# A nanobody against the edge of an HMA domain

A glutamate, flanked by valines, puts a negative charge midway along an exposed strand that runs beside a helix. This is the binding site on the target, an HMA domain-containing protein from Actinomycetota. All complexes here are computer models, and every binding outcome is a prediction drawn from them.

Target sequence: MTTSIYTVIGMTCEHCVNSVSTEVGNLAGVKRVEVALDTGRVTVMSQGPLAAGQVAAAVEEAGYELATSGSGATR

Starting nanobody: QVQLQESGGGLVQAGGSLRLSCAASGIEGIPYDAAWYRQTPGKQRERIAIIRSSGSIDYVDSVKGRFTISRDDAKNTMYLQMNSLIPEDTAVYYCNLLVNTGGRATLFWGRGTQVTVSS

Backbone model:
């Protein structure tokens, strides 16, 4: 079981939080998703590591953006 | 804290029926949306039925008229009655809860139960 933490930009309502939860939760291997509106934090529990691009794509499908600052991402 | 336990899967002949159950613990009367998904190898999980906290129910066309979702709020258990099963219904079936309290949403998956429909 692997725990990964992400920050999502632009969530301002409970429907936003439900949409992000649903799209991220449908990724392969994901067992649990917790999304907090007040911080934008998304905590994902999965059976194996998630590719960073998969999570970003799921968040974009929900209509929002994954924050890339402070995560150590290289571009 | 929240745990989901699916049961009722198995092997069944085409034309037969199965009833899946999903027992939820740790939700303590909190409103939730509940859904059944299914997954065949090599494909993404597909939501096939949902019952929302409002009581609103939707199905995908491929199961409409054959599958019925229901919920027992006293037991926090969701059901999927599957009638007139066909081999194309063969999949792993997952229950899914979405709980939202105070701007925090938590989505939970069950571990899945295999349904195999033989011709």
């Amino acid at each position: 079981m692997t725990t990964s933490i992400y920050t999502v930009i632009g969530m301002t309502c409970e429907h936003c939080v439900n949409s992000v939860s649903t799209e991220v939760g449908n990724l392969a291997g994901v067992k649990r998703v917790e999304v907090a509106l007040d911080t934008g934090r998304v905590t994902v529990m999965s059976q194996g590591p998630l590719a960073a691009g998969q999570v970003a794509a799921a968040v974009e499908e929900a209509g929002y953006e994954l924050a890339t600052s402070g995560s150590g991402a290289t571009r | 804290q929240v745990q989901l336990q699916e049961s009722g899967g198995g092997l069944v002949q085409a034309g037969g029926s199965l009833r899946l159950s999903c027992a939820a613990s740790g939700i303590e009367g909190i409103p939730y949306d509940a859904a059944w998904y299914r997954q065949t190898p090599g494909k993404q999980r597909e939501r096939i039925a949902i019952i929302r906290s409002s009581g609103s129910i939707d199905y995908v066309d491929s199961v409409k008229g054959r599958f019925t979702i229901s919920r027992d709020d006293a037991k926090n258990t969701m059901y999927l009655q599957m009638n007139s099963l066909i081999p194309e219904d063969t999949a792993v079936y997952y229950c899914n809860l979405l709980v939202n309290t105070g701007g925090r949403a938590t989505l939970f998956w069950g571990r899945g139960t295999q349904v195999t429909v033989s011709s």

Residues are numbered sequentially along each chain, not by an antibody scheme. Every mutation is made in the nanobody and compared with the reference, the best design so far. The starting design pairs its CDR3 backbone with the target's strand, while framework residues Q44, R45 and W109 gather around the end of the helix.

## CDR3 between strand and helix

If R104K is made in CDR3, would you predict a stronger or weaker binder? Neither; it is comparable to before. Arginine forms a salt bridge with the target's E34, and lysine keeps that bridge while also resting against E34. Either positive side chain seems to serve, and the reference keeps R104.

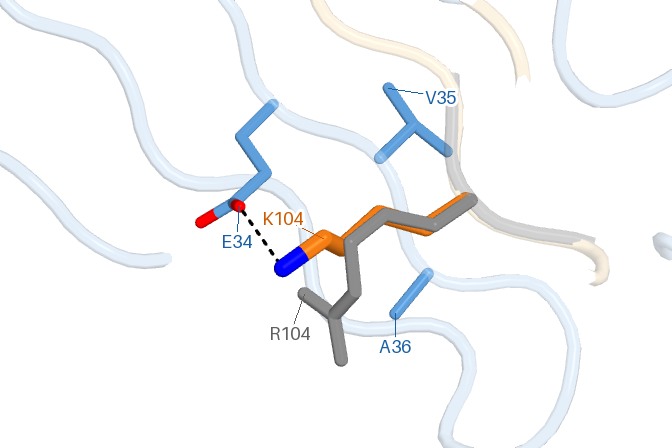
R104K beside the target's E34, V35 and A36, with the old side chain gray, the new one orange and target residues blue. Only one of the repeated predictions is pictured each time, with dashes for its possible hydrogen bonds; only those that persist from model to model count as bonds in the text.

Is predicted binding gained or reduced with A105H? Greatly reduced. This CDR3 alanine sits against the target's V17 and makes backbone hydrogen bonds with V35. The histidine design has no reliable modelled pose, plausibly because a ring cannot fit where a methyl group does.

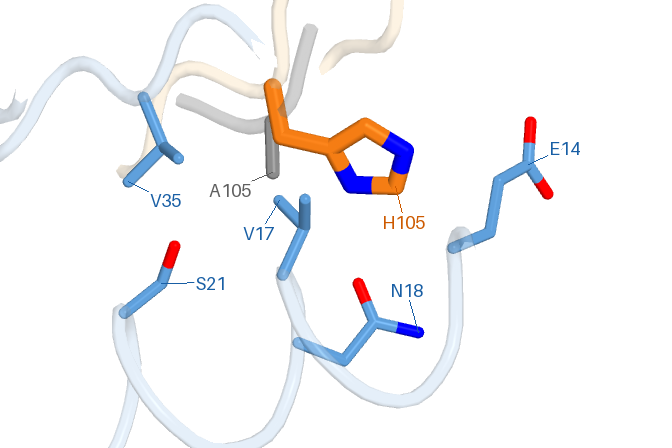
A105H with the target's E14, V17, N18, S21 and V35.

Is L107Y, further along CDR3, a predicted upgrade over the reference? No, it's a large downgrade. Leucine lies against the target's S21 while its backbone pairs with V33. Tyrosine leaves the placement uncertain, and may be too long and rigid for the space beside the helix.

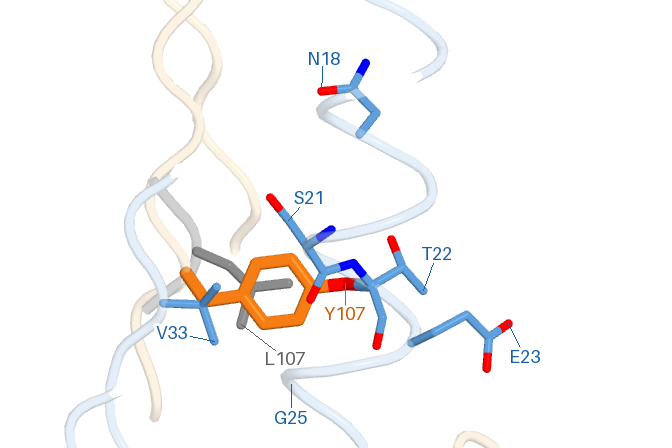
L107Y with the target's N18, S21, T22, G25 and V33.

What's N100R likely to do to modelled binding? Likely diminish it. The CDR3 asparagine hydrogen-bonds to N18 on the target's helix, a match between two short amides. Arginine yields no dependable pose and perhaps overshoots that partner, so N100 stays.

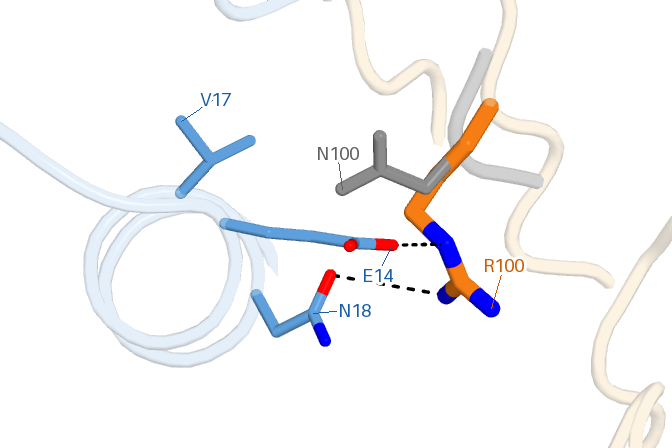
N100R with the target's E14, V17 and N18.

## Along the paired strands

Does T106L in CDR3 improve predicted binding to the target? Yes. Threonine rests on the target's E34, whereas leucine only grazes R32, V33 and E34. The nanobody's neighboring R104, however, gains contact with the target's A36. Leucine may help the strand settle, though its own light contacts hardly explain the gain. This design becomes the reference.

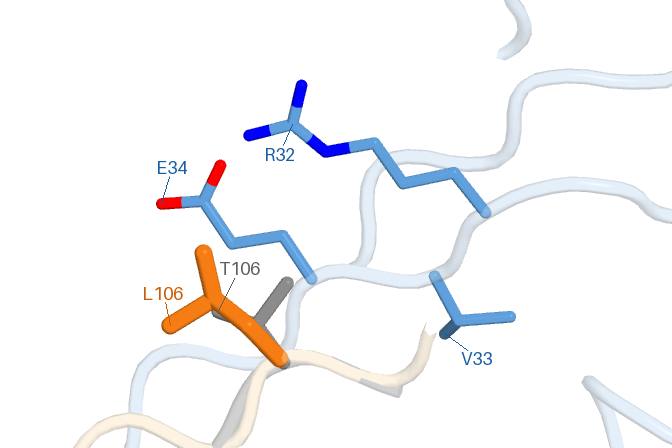
T106L with the target's R32, V33 and E34.

With A105Y, would you expect a stronger or weaker binder? Much weaker, by prediction. Alanine's fit against the target's V17 and its pairing with V35 give way to an unresolved pose. As with histidine, a ring probably holds the backbones too far apart.

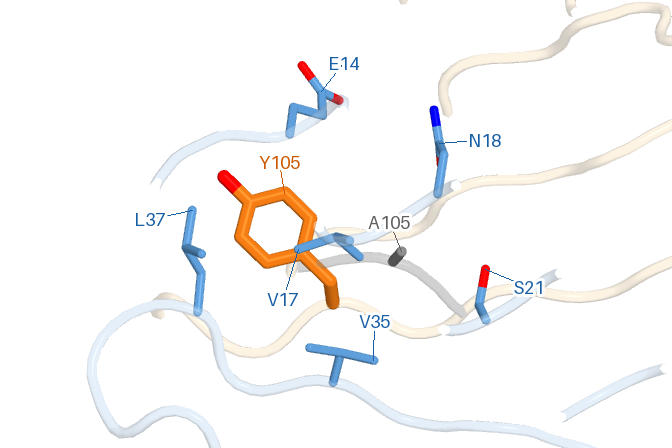
A105Y with the target's E14, V17, N18, S21, V35 and L37.

Is modelled binding gained or reduced with L107N? Reduced. In the reference, leucine touches both S21 and V33 of the target. Asparagine keeps the backbone pairing and hydrogen-bonds to S21, but gives up the packing, and the nanobody's W109 loses its bond to the target's G25 backbone. A polar bond seems a poor trade for nonpolar fit here.

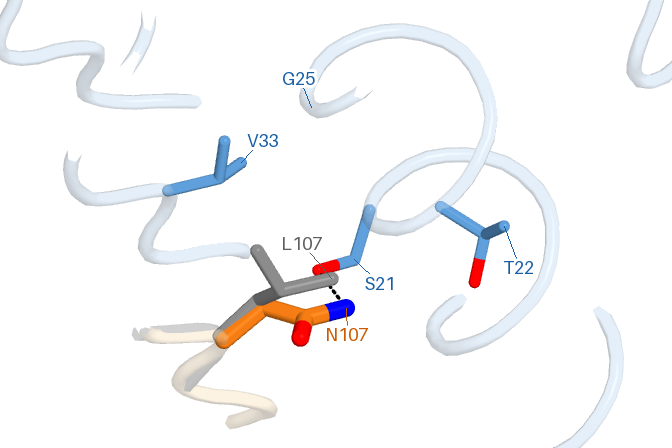
L107N with the target's S21, T22, G25 and V33.

Is A105M a predicted upgrade over the reference? No, it's a steep downgrade. No trustworthy pose replaces alanine's contacts with the target's V17 and V35. Methionine is flexible and nonpolar, so size is the likeliest problem it shares with histidine and tyrosine.

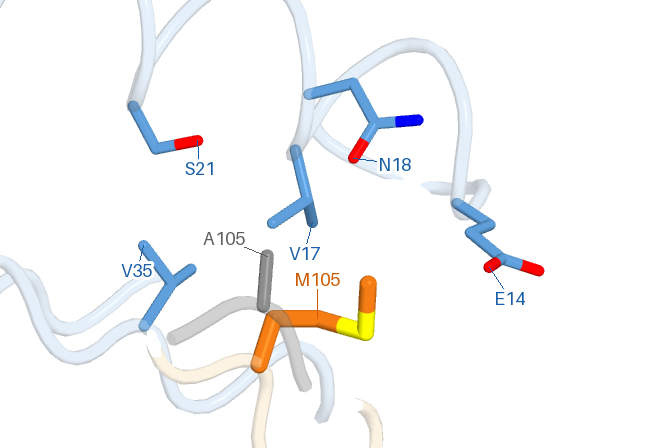
A105M with the target's E14, V17, N18, S21 and V35.

What's F108V, at the end of CDR3, likely to do to predicted binding? Likely enhance it. Both side chains lean on the target's R32. The nanobody's N100 gains a hydrogen bond to the target's E14 backbone, while R104 loses its salt bridge. These mixed changes do not settle the cause, though valine's preference for strand conformations may help. V108 joins L106 in the reference.

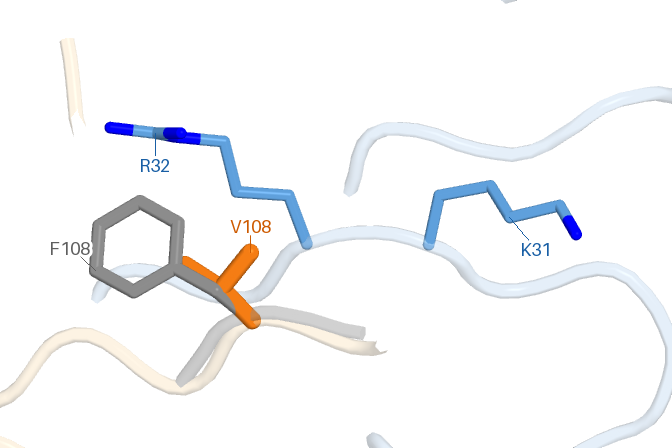
F108V with the target's K31 and R32.

## The helix face

Does S53R in CDR2 improve modelled binding? Yes. Serine has no lasting target contact, while arginine just reaches the target's E14 and N18. The nanobody's R45 adds bonds to the target's L27 and V30 backbones, and R104 recovers its salt bridge. Meanwhile N100 and G103 lose their bonds to E14, and L106 eases off E34. Attraction to the acidic E14 may contribute, although no salt bridge forms there. R53 is carried forward in the new reference.

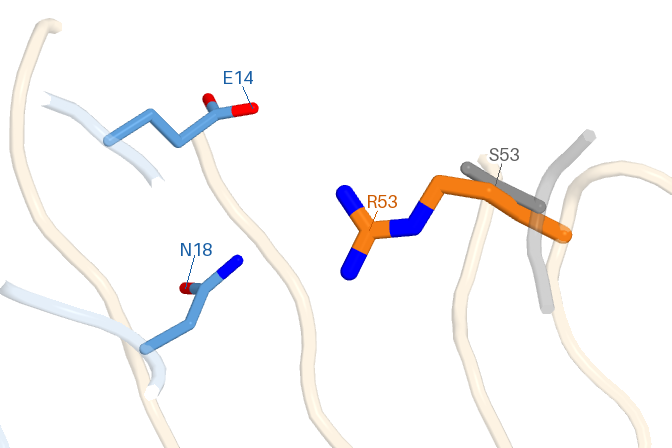
S53R with the target's E14 and N18.

If L98A is made in CDR3, would you predict a stronger or weaker binder? Far weaker. Leucine covers the target's N18, and alanine makes no consistent contact. The nanobody's L106 picks up the target's R32, but Q44 and R45 lose their hold on N26. Leucine's bulk may brace the binder along the helix.

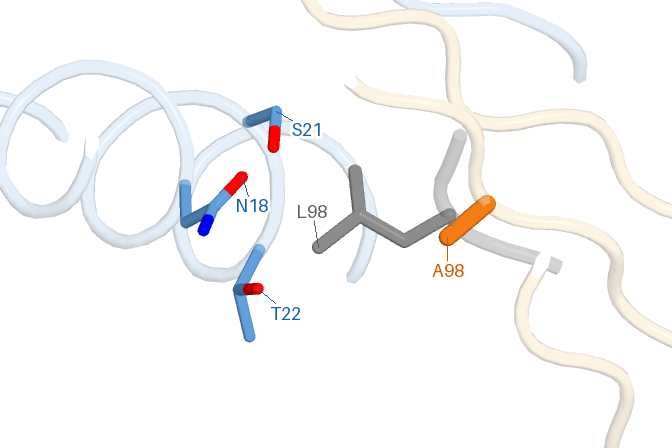
L98A with the target's N18, S21 and T22.

Is predicted binding gained or reduced with L107F? Reduced. Phenylalanine keeps the pairing with the target's V33 and spreads from S21 onto T22 and G25, while L106 gains contact with R32. Yet the nanobody's Q44 loses the target's N26, and R45 its bond to G25. The ring may nudge the framework away. Leucine's compact, nonpolar shape appears to suit this spot better than either ring or the amide.

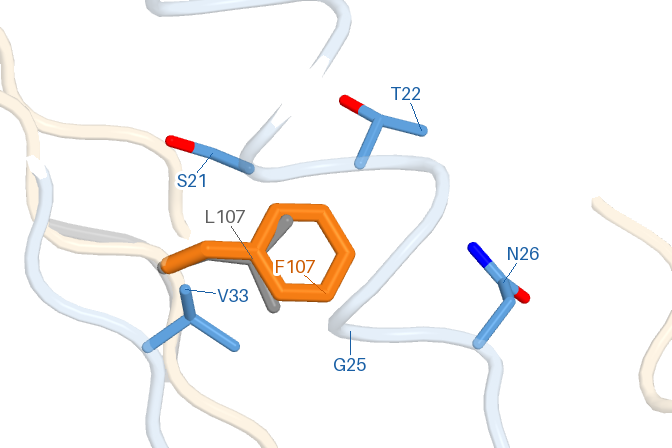
L107F with the target's S21, T22, G25, N26 and V33.

## The CDR3 turn and its neighbors

Is G103Y in CDR3 a predicted upgrade over the reference? No, it's a major downgrade. The backbone bond to the target's L37 survives, but the nanobody's A105 leaves V17, and Q44 and R45 lose bonds to the N26 and V30 backbones. Glycine can adopt angles that other residues resist, so tyrosine may distort the turn and shift the strand beyond it.

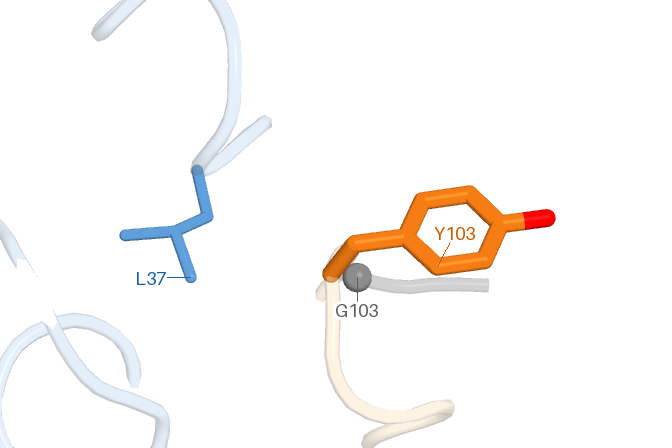
G103Y with the target's L37.

What's L106Q likely to do to modelled binding? Likely diminish it. Glutamine brushes the target's R32, V33 and E34 just as leucine does. The nanobody's Q1 gains contact with R32, but Q44 and R45 lose their bonds to the target's N26 and V30 backbones. Local contacts offer no explanation, though leucine's advantage over both threonine and glutamine suggests a nonpolar preference.

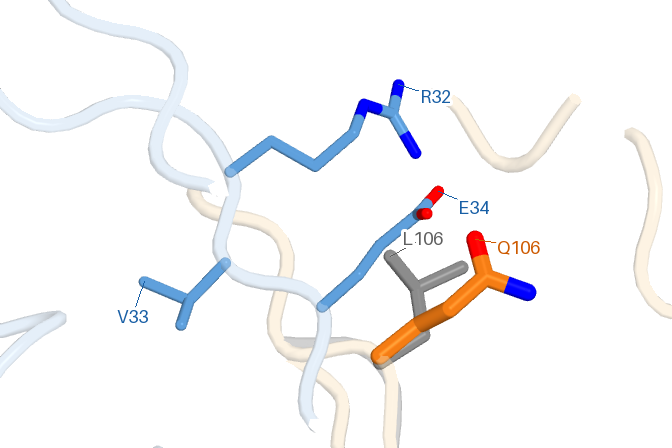
L106Q with the target's R32, V33 and E34.

Does L98K improve predicted binding to the target? No, it makes binding worse. Lysine trades packing on the target's N18 for a hydrogen bond to T22. The nanobody's L106 and L107 gain contacts with R32 and G25, but Q44 lets go of N26 and R45 loses its bond to G25. As with alanine, uncovering N18 seems to unsettle the framework's grip.

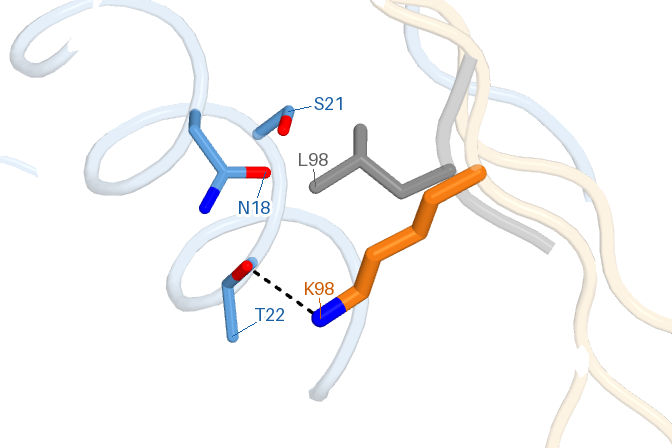
L98K with the target's N18, S21 and T22.

With L106K, would you predict a stronger or weaker binder? Much weaker. Leucine lightly touches the target's R32, V33 and E34, and the lysine design has no convincing pose. Repulsion from R32 might outweigh attraction to E34, and the result fits a preference for nonpolar side chains here.

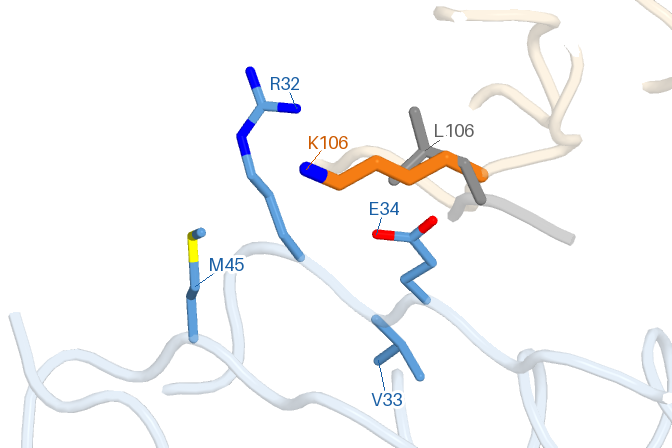
L106K, laid onto the reference's pose, with the target's R32, V33, E34 and M45.

## The interface as a whole

The best design carries T106L, F108V and S53R. It is predicted to bind far better than the starting nanobody, with a confidently modelled interface.

Final nanobody: QVQLQESGGGLVQAGGSLRLSCAASGIEGIPYDAAWYRQTPGKQRERIAIIRRSGSIDYVDSVKGRFTISRDDAKNTMYLQMNSLIPEDTAVYYCNLLVNTGGRALLVWGRGTQVTVSS

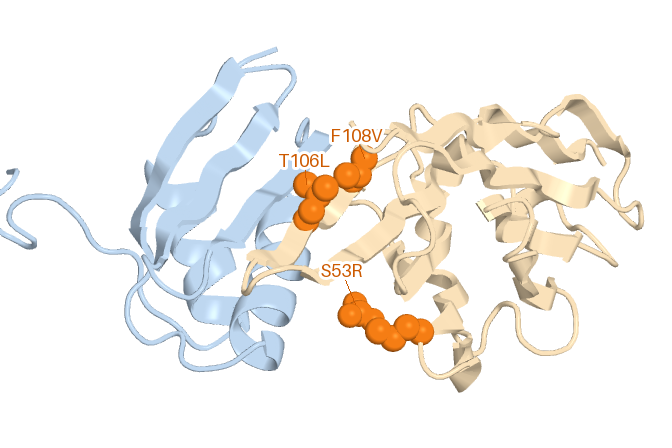
The final complex, with the target pale blue, the nanobody pale orange and side chains that differ from the start shown as orange spheres.

The predictions favor a binder whose backbone pairs along the target's strand, with G103, A105, L107 and W109 meeting the target's L37, V35, V33 and K31. Within that stretch they favor glycine at 103, a tiny side chain at 105 against V17, and leucine at 107 against S21. Facing the strand's charged residues, they favor a positive charge at 104 near E34, leucine at 106, and valine over phenylalanine at 108.

Along the target's helix, the models prefer the binder's L98 and N100 at N18, with arginine at 53 near E14. The binder's Q44 and R45 hold the helix end and following loop, and several weaker predicted binders lose part of that grip.

The predictions argue against bulk at binder positions 103 and 105, rings or an amide at 107, polar or charged side chains at 106, arginine at 100, and shortening or charging 98. An extra local contact is no assurance of better predicted binding when it comes at the expense of contacts elsewhere.